The surface covered by the binder in this study was a long, largely hydrophobic stretch of an ESAT-6-like protein from Vallitalea. It ran along helices joined by a short turn, with aliphatic and aromatic side chains interspersed among charged ones. The binder was a minibinder of 75 residues, whose first and second helices were connected by a loop.

Target sequence: MASFQVTTQLLNDKAGTIGNINERFLSIMADITRLMHNLQDEWQSEASNQFVAKFDQLNNDFKQYSEVIASYQKFLTNAATDYTSADSAIKSATADLFS

Starting binder sequence: MDPEEKFEKAFFEALEEIVEDFVSFNKDNPELILEFLELIREFVSDFSELFGSSEYLKELESLLDKLIKEVKKKL

The predicted pose of the binder on its target:
Amino acid sequence: MASFQVTTQLLNDKAGTIGNINERFLSIMADITRLMHNLQDEWQSEASNQFVAKFDQLNNDFKQYSEVIASYQKFLTNAATDYTSADSAIKSATADLFS
Amino acid sequence: MDPEEKFEKAFFEALEEIVEDFVSFNKDNPELILEFLELIREFVSDFSELFGSSEYLKELESLLDKLIKEVKKKL
């Protein structure tokens, strides 16, 4: 019982932490993207265009990684839900036997 | 090499290159450089909190701290 409860709470705590930090990642990258595009708008040159293109590629790579992080968050949430669903199914089946 | 370690190596090596290029390109605008460096430093700190520090992260953190210190002297 204790290991089951600890596992569920641990999974939900980890999912929350990962989600919060992943949102911060996306927010910081969005702020940098805005700064890069403002620079590009004010200073049109081949050098600034190449620099922004490098950052845009990095941002795209990170967005793909951020989706992996979000999938891991979803996996943790689903695992916690599966424990809860299994417990509820056992309780419901037991109640049917006594009713 | 694990896929996550391969991503971290490639990502932070590319990020370091972008940092060096940004500082070089914008050297006449230290306020812009500082804003950029502090955003990157925050990102690296958050990444280290979630996944733990690595050789690549430690090297980048050291570079960022040095550059931030140097830029602040120009302000």

All structures and binding outcomes described here were predicted by computer, and none was measured. Each variant was made from the running best and compared with it.

The first variant carried D46L, in the binder's second helix. The starting design had no reliably predicted binding position, so no partners could be assigned to its Asp46. With the substitution, the modelled interaction became stronger, and this variant became the running best. Leu46 lay against target Arg24 and Phe25. Leucine can probably cover an aromatic ring and the aliphatic stem of an arginine at less cost than aspartate, whose charge is expensive to remove from water.

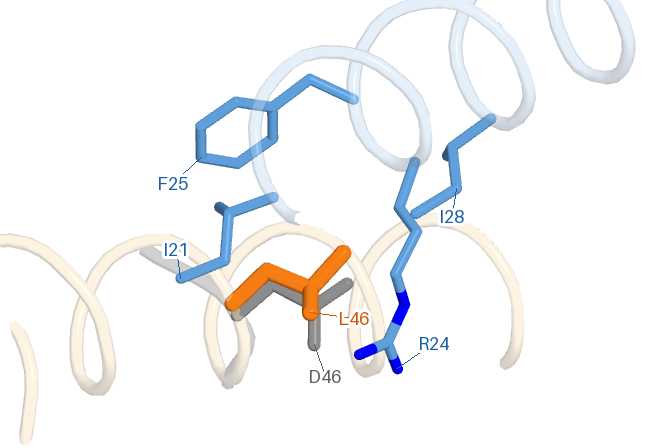
D46L beside target Ile21, Arg24, Phe25 and Ile28, with the old side chain in gray, the new one in orange and the target's residues in blue. The close-ups each come from a single predicted structure, whose polar contacts are dashed; some don't hold up in repeat predictions, and the text doesn't count them.

F43V changed a residue one helical turn away. Binder Phe43 had rested on a hydrophobic cluster formed by target Phe25, Ile28, Met29 and Phe62. The predicted interaction weakened, and the substitution was dropped. The variant could no longer be placed on the target with confidence. Valine is also hydrophobic, but it was presumably too short to span the cluster as the ring had.

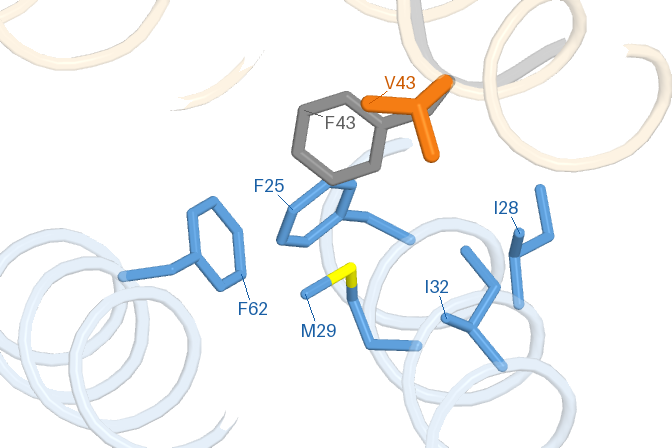
F43V with target Phe25, Ile28, Met29, Ile32 and Phe62.

The neighbouring substitution E42I replaced a binder glutamate that formed a salt bridge with target Arg24 and leaned on target Ile28. Modelled binding was much weaker, so Glu42 stayed. No dependable arrangement of the complex emerged. Isoleucine might have served for the nonpolar contact, but it offered nothing to the arginine's charge, which suggests that the ion pair mattered.

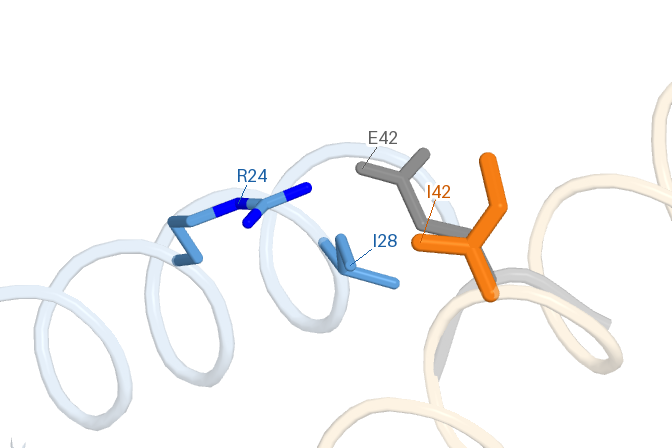
E42I with target Arg24 and Ile28.

F25L/E42L altered both binder helices. Binder Phe25, in the first helix, had touched target Leu39, Trp43, Ala47 and Ser48 around the turn, while binder Glu42 had its contacts with target Arg24 and Ile28. The pair greatly weakened the computed interaction and was discarded. Again the binding position was uncertain. Loss of the salt bridge could have been enough, as E42I suggested, so the cost of removing the ring at position 25 remained unknown.

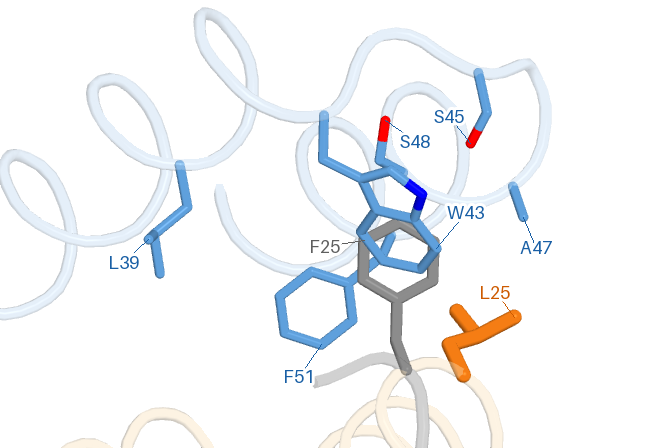
F25L, from the F25L/E42L variant, with target Leu39, Trp43, Ser45, Ala47, Ser48 and Phe51.

In F11M/F36L, two binder rings gave way to aliphatic side chains. Phe11 had contacted target Leu58 and Phe62, and Phe36 had contacted target Ile32 and Met36. A large fall in predicted binding followed, and neither substitution was kept. The model gave no trustworthy placement from which to read new contacts. Flexible methionine may have filled the space at position 11 poorly, or leucine may have been the wrong shape at position 36, but the two effects could not be separated.

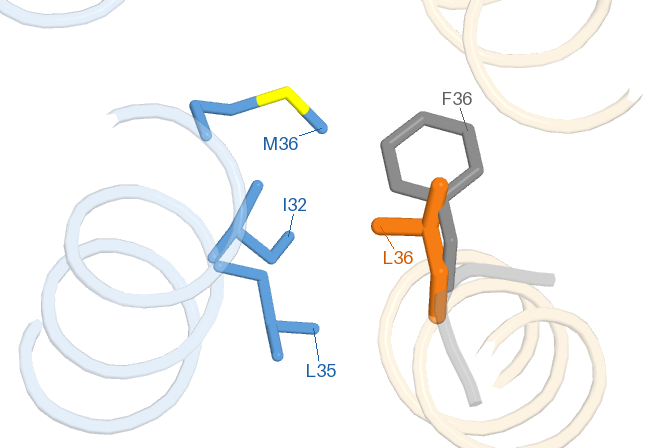
F36L, from the F11M/F36L variant, with target Ile32, Leu35 and Met36.

F36I returned to binder Phe36, the ring lying on target Ile32 and Met36, and changed it alone. The modelled interaction grew much stronger, making this the new running best. Ile36 kept the contact with target Met36 and exchanged target Ile32 for Leu35. Elsewhere, binder Leu32 gained target Leu35 and Leu39, binder Phe25 traded target Leu39 for Phe51, and binder Ile18 lost target Phe51. These shifts suggest that the compact, β-branched side chain let the helices settle differently against the target. Whether leucine alone could have done the same was not established.

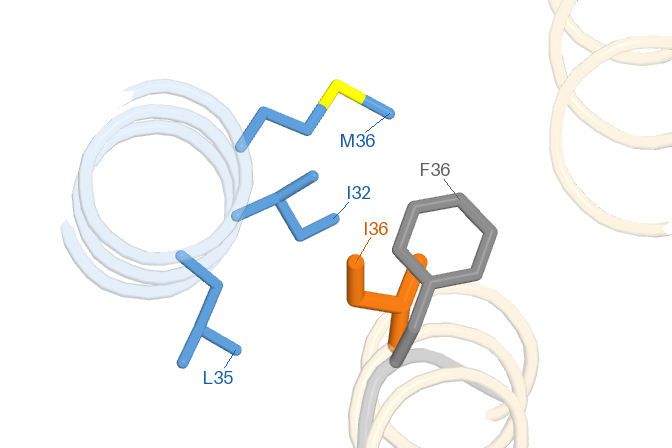
F36I with target Ile32, Leu35 and Met36.

A14F/I40F enlarged two binder residues that made only marginal contact, Ala14 with target Leu58 and Ile40 with target Ile32. Predicted binding remained about the same, and the running best was retained. Phe14 reached target Lys54, Phe55 and Leu58, while Phe40 reached target Ile32, Met36 and Phe55. Binder Phe7 also gained target Leu58, binder Ile18 regained target Phe51, and binder Asn29 formed a hydrogen bond with target Glu42. However, binder Phe11 lost target Phe62 and binder Leu15 lost target Leu58. The added bulk seems to have redistributed the packing without improving it.

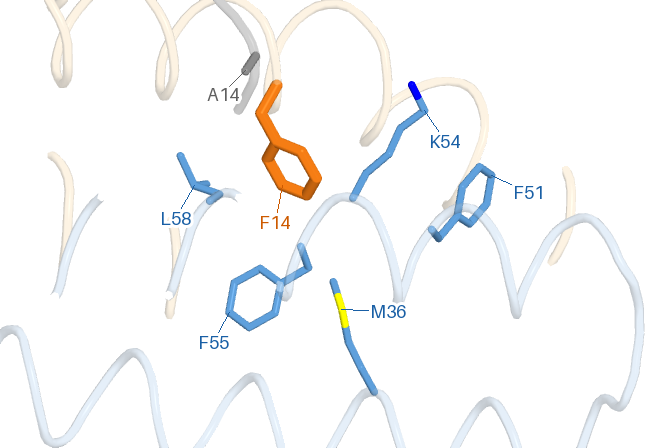
A14F, from the A14F/I40F variant, with target Met36, Phe51, Lys54, Phe55 and Leu58.

D28K/N29P fell in the binder's loop, where neither Asp28 nor Asn29 had a persistent partner on the target. The modelled interaction weakened sharply, and the pair was set aside. Lys28 found no steady partner either, Pro29 only grazed target Leu39, and, far from the loop, binder Leu50 lost contact with target Phe25. Either the reversed charge or the backbone restriction of proline could have disturbed the way the helices were presented.

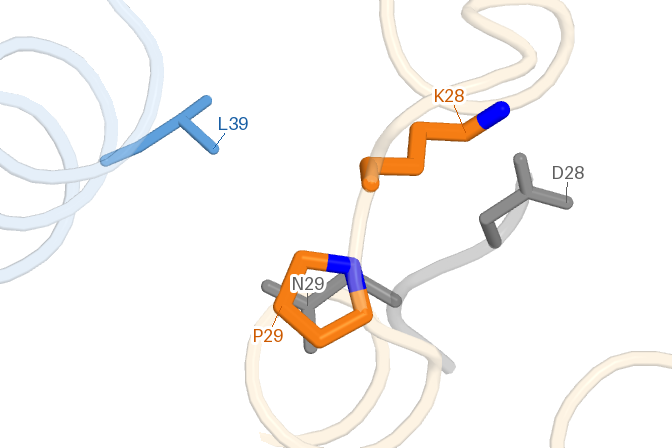
D28K/N29P near target Leu39, with the two binders superimposed.

D28K was then made alone, again replacing the binder aspartate that lacked a lasting target contact. This variant was also predicted to bind far more weakly and was not carried forward. Lys28 now lay on target Trp43, and binder Asn29 formed a hydrogen bond with target Glu42, so the contacts did not explain the loss. The aspartate may have helped to shape the loop, as aspartates near helix ends often do. In any case, D28K was sufficient for a large loss without the proline.

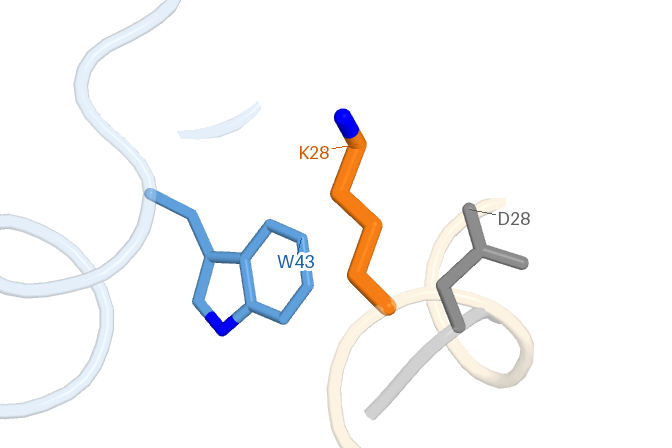
D28K near target Trp43, with the two binders superimposed.

S24E introduced a negative charge into the binder's first helix, at a serine with no consistent target contact. The computed interaction hardly changed, and the running best stood. Glu24 likewise engaged nothing on the target, probably because it faced the solvent.

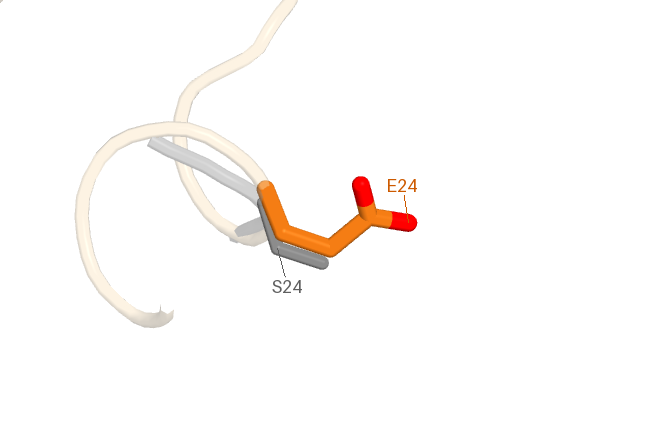
S24E, with no target residue close enough to be drawn.

N29P/F47W combined a loop substitution with one in the binder's second helix. Asn29 had no regular target partner, and Phe47 had rested on target Phe25. Together they strengthened the modelled interaction, and both passed into the running best. Pro29 sat against target Glu42, while Trp47 kept target Phe25 and extended to target Tyr65. The larger indole may have bridged these aromatic residues, and proline may have steadied the loop, but neither substitution was tested alone. Proline was evidently acceptable here with Asp28 in place.

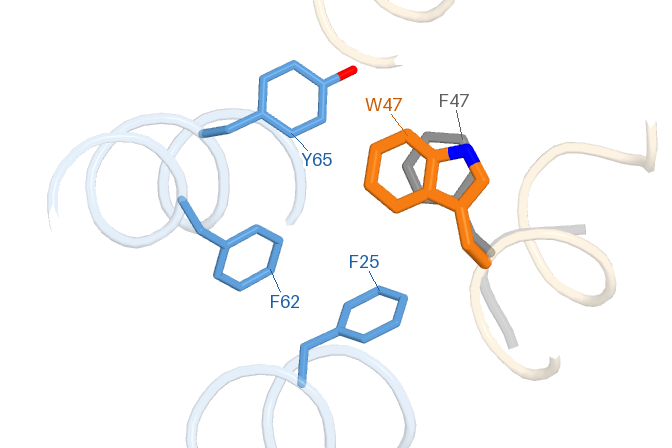
F47W, from the N29P/F47W variant, with target Phe25, Phe62 and Tyr65.

L46Y placed an aromatic side chain where binder Leu46 now touched target Ile21, Arg24 and Phe25. Predicted binding dropped steeply, and leucine was retained. The tyrosine variant had no well-defined position on the target. Its long, rigid ring and polar hydroxyl probably fitted badly into a space that suited leucine. Together with the earlier result for aspartate, this pointed to a preference for a nonpolar side chain of moderate size.

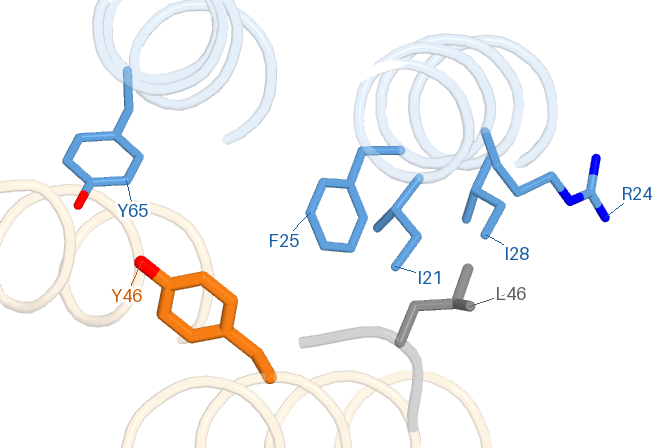
L46Y superimposed on the earlier complex, with target Ile21, Arg24, Phe25, Ile28 and Tyr65.

A14F was next examined by itself, at the binder alanine that just brushed target Leu58. The modelled interaction was weaker, so Ala14 remained. Phe14 lay against target Lys54 and Leu58, without the contact with target Phe55 seen in A14F/I40F. The added packing did not account for the decline, although the ring may have crowded the interface. In neither background did a variant with phenylalanine here improve the prediction.

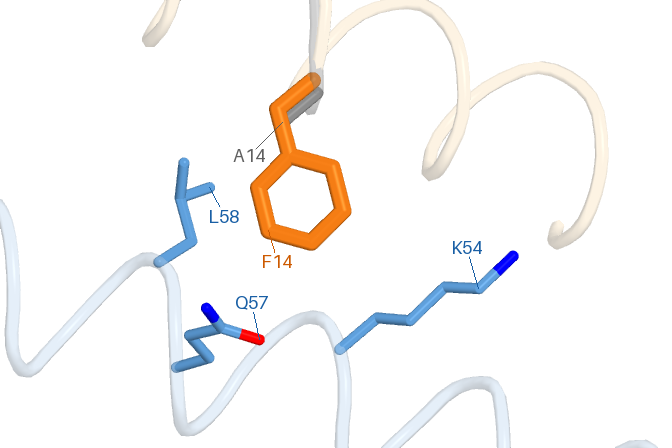
A14F with target Lys54, Gln57 and Leu58.

F43I/L50V shortened two side chains in the binder's second helix. Phe43 had occupied the cluster of target Phe25, Ile28, Met29 and Phe62, and Leu50 had covered target Ile18 and Ile21. The result was a much weaker computed interaction, and the variant was abandoned. Its placement on the target was unreliable. The loss agreed with F43V in suggesting that position 43 needed the reach of a ring, although shortening Leu50 may also have contributed.

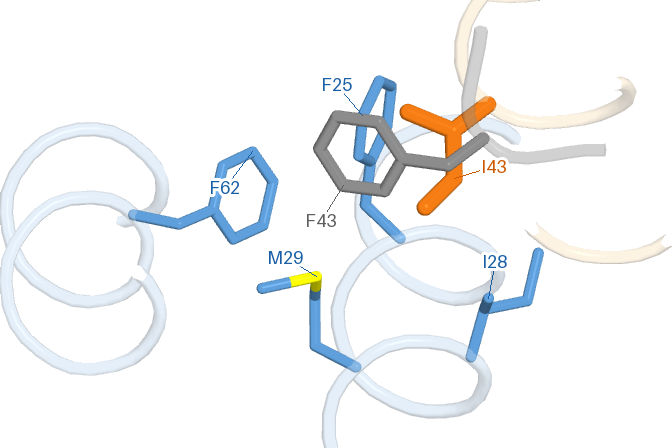
F43I, from the F43I/L50V variant, with target Phe25, Ile28, Met29 and Phe62.

E35K/I40F reversed the charge of binder Glu35, which lay on target Leu35, and enlarged binder Ile40, which scarcely reached target Ile32. Modelled binding was essentially unaltered, and the pair was not adopted. Lys35 made only slight contact with target Leu35, whereas Phe40 again met target Ile32, Met36 and Phe55. The substitutions may have offset each other, or both may have been nearly neutral. As before, wider contact at position 40 came with no net gain.

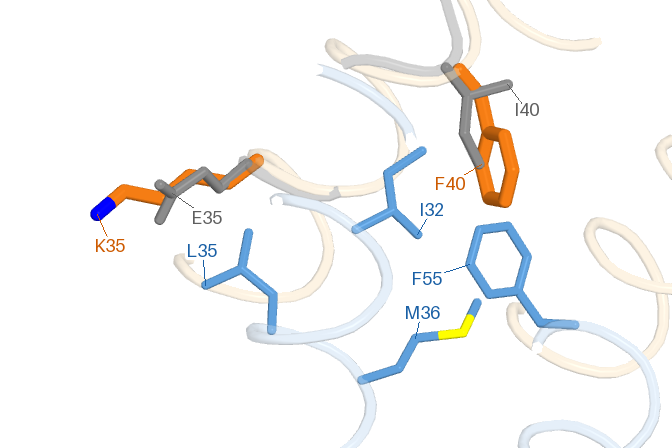
E35K/I40F with target Ile32, Leu35, Met36 and Phe55.

S24E was repeated on the running best that now contained Pro29 and Trp47, where binder Ser24 still had no stable contact with the target. The predicted interaction neither strengthened nor weakened appreciably, and serine was kept. Glu24 again remained unengaged, consistent with a position outside the interface.

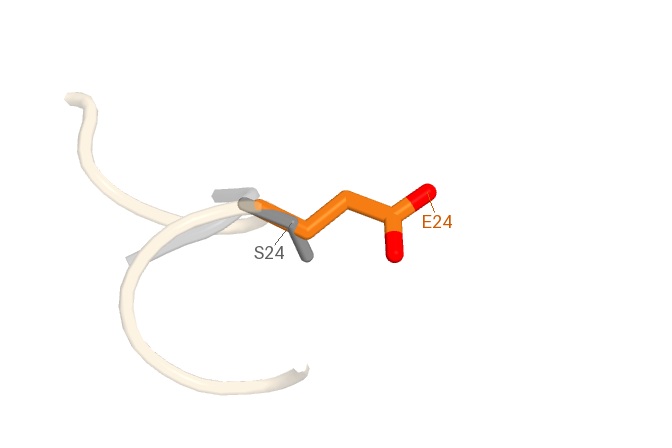
S24E in the background containing Pro29 and Trp47, with no target residue near enough to be drawn.

The best design overall was therefore N29P/F36I/D46L/F47W. It was predicted to bind far more strongly than the starting design, and its interface was modelled with confidence.

Final binder sequence: MDPEEKFEKAFFEALEEIVEDFVSFNKDPPELILEILELIREFVSLWSELFGSSEYLKELESLLDKLIKEVKKKL

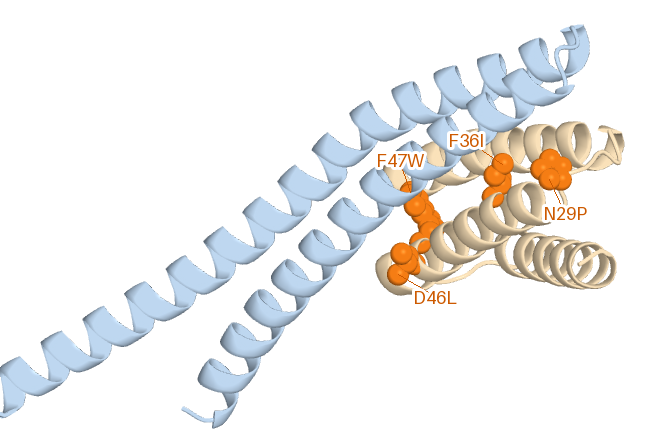
The whole final complex, with the target in pale blue, the binder in pale orange and the side chains that differ from the start as orange spheres.

For this target, the predictions favored hydrophobic side chains matched in size to each part of the surface. On the binder's second helix, that meant phenylalanine at 43 against target Phe25, Ile28, Met29 and Phe62, leucine at 46 over target Ile21, Arg24 and Phe25, and isoleucine at 36 against target Leu35 and Met36. Glutamate was preferred at binder position 42, opposite target Arg24. Binder Trp47, reaching target Tyr65, and Pro29 in the loop were favored as a pair. Binder Asp28 was best retained, and in the final model its backbone formed a hydrogen bond with target Trp43.

The first helix completed the modelled interface. Binder Phe7, Phe11, Leu15, Ile18, Phe22 and Phe25 covered a strip that included target Trp43, Phe51, Phe55, Leu58 and Phe62, while binder Glu17 and Asp21 paired with target Lys54, although none of these positions was tested singly. The predictions argued against smaller aliphatic residues at binder position 43, nonpolar replacements at 42, aspartate or tyrosine at 46, lysine at 28 and phenylalanine at 14. They gave no reason to enlarge position 40 or to add a charge at 24.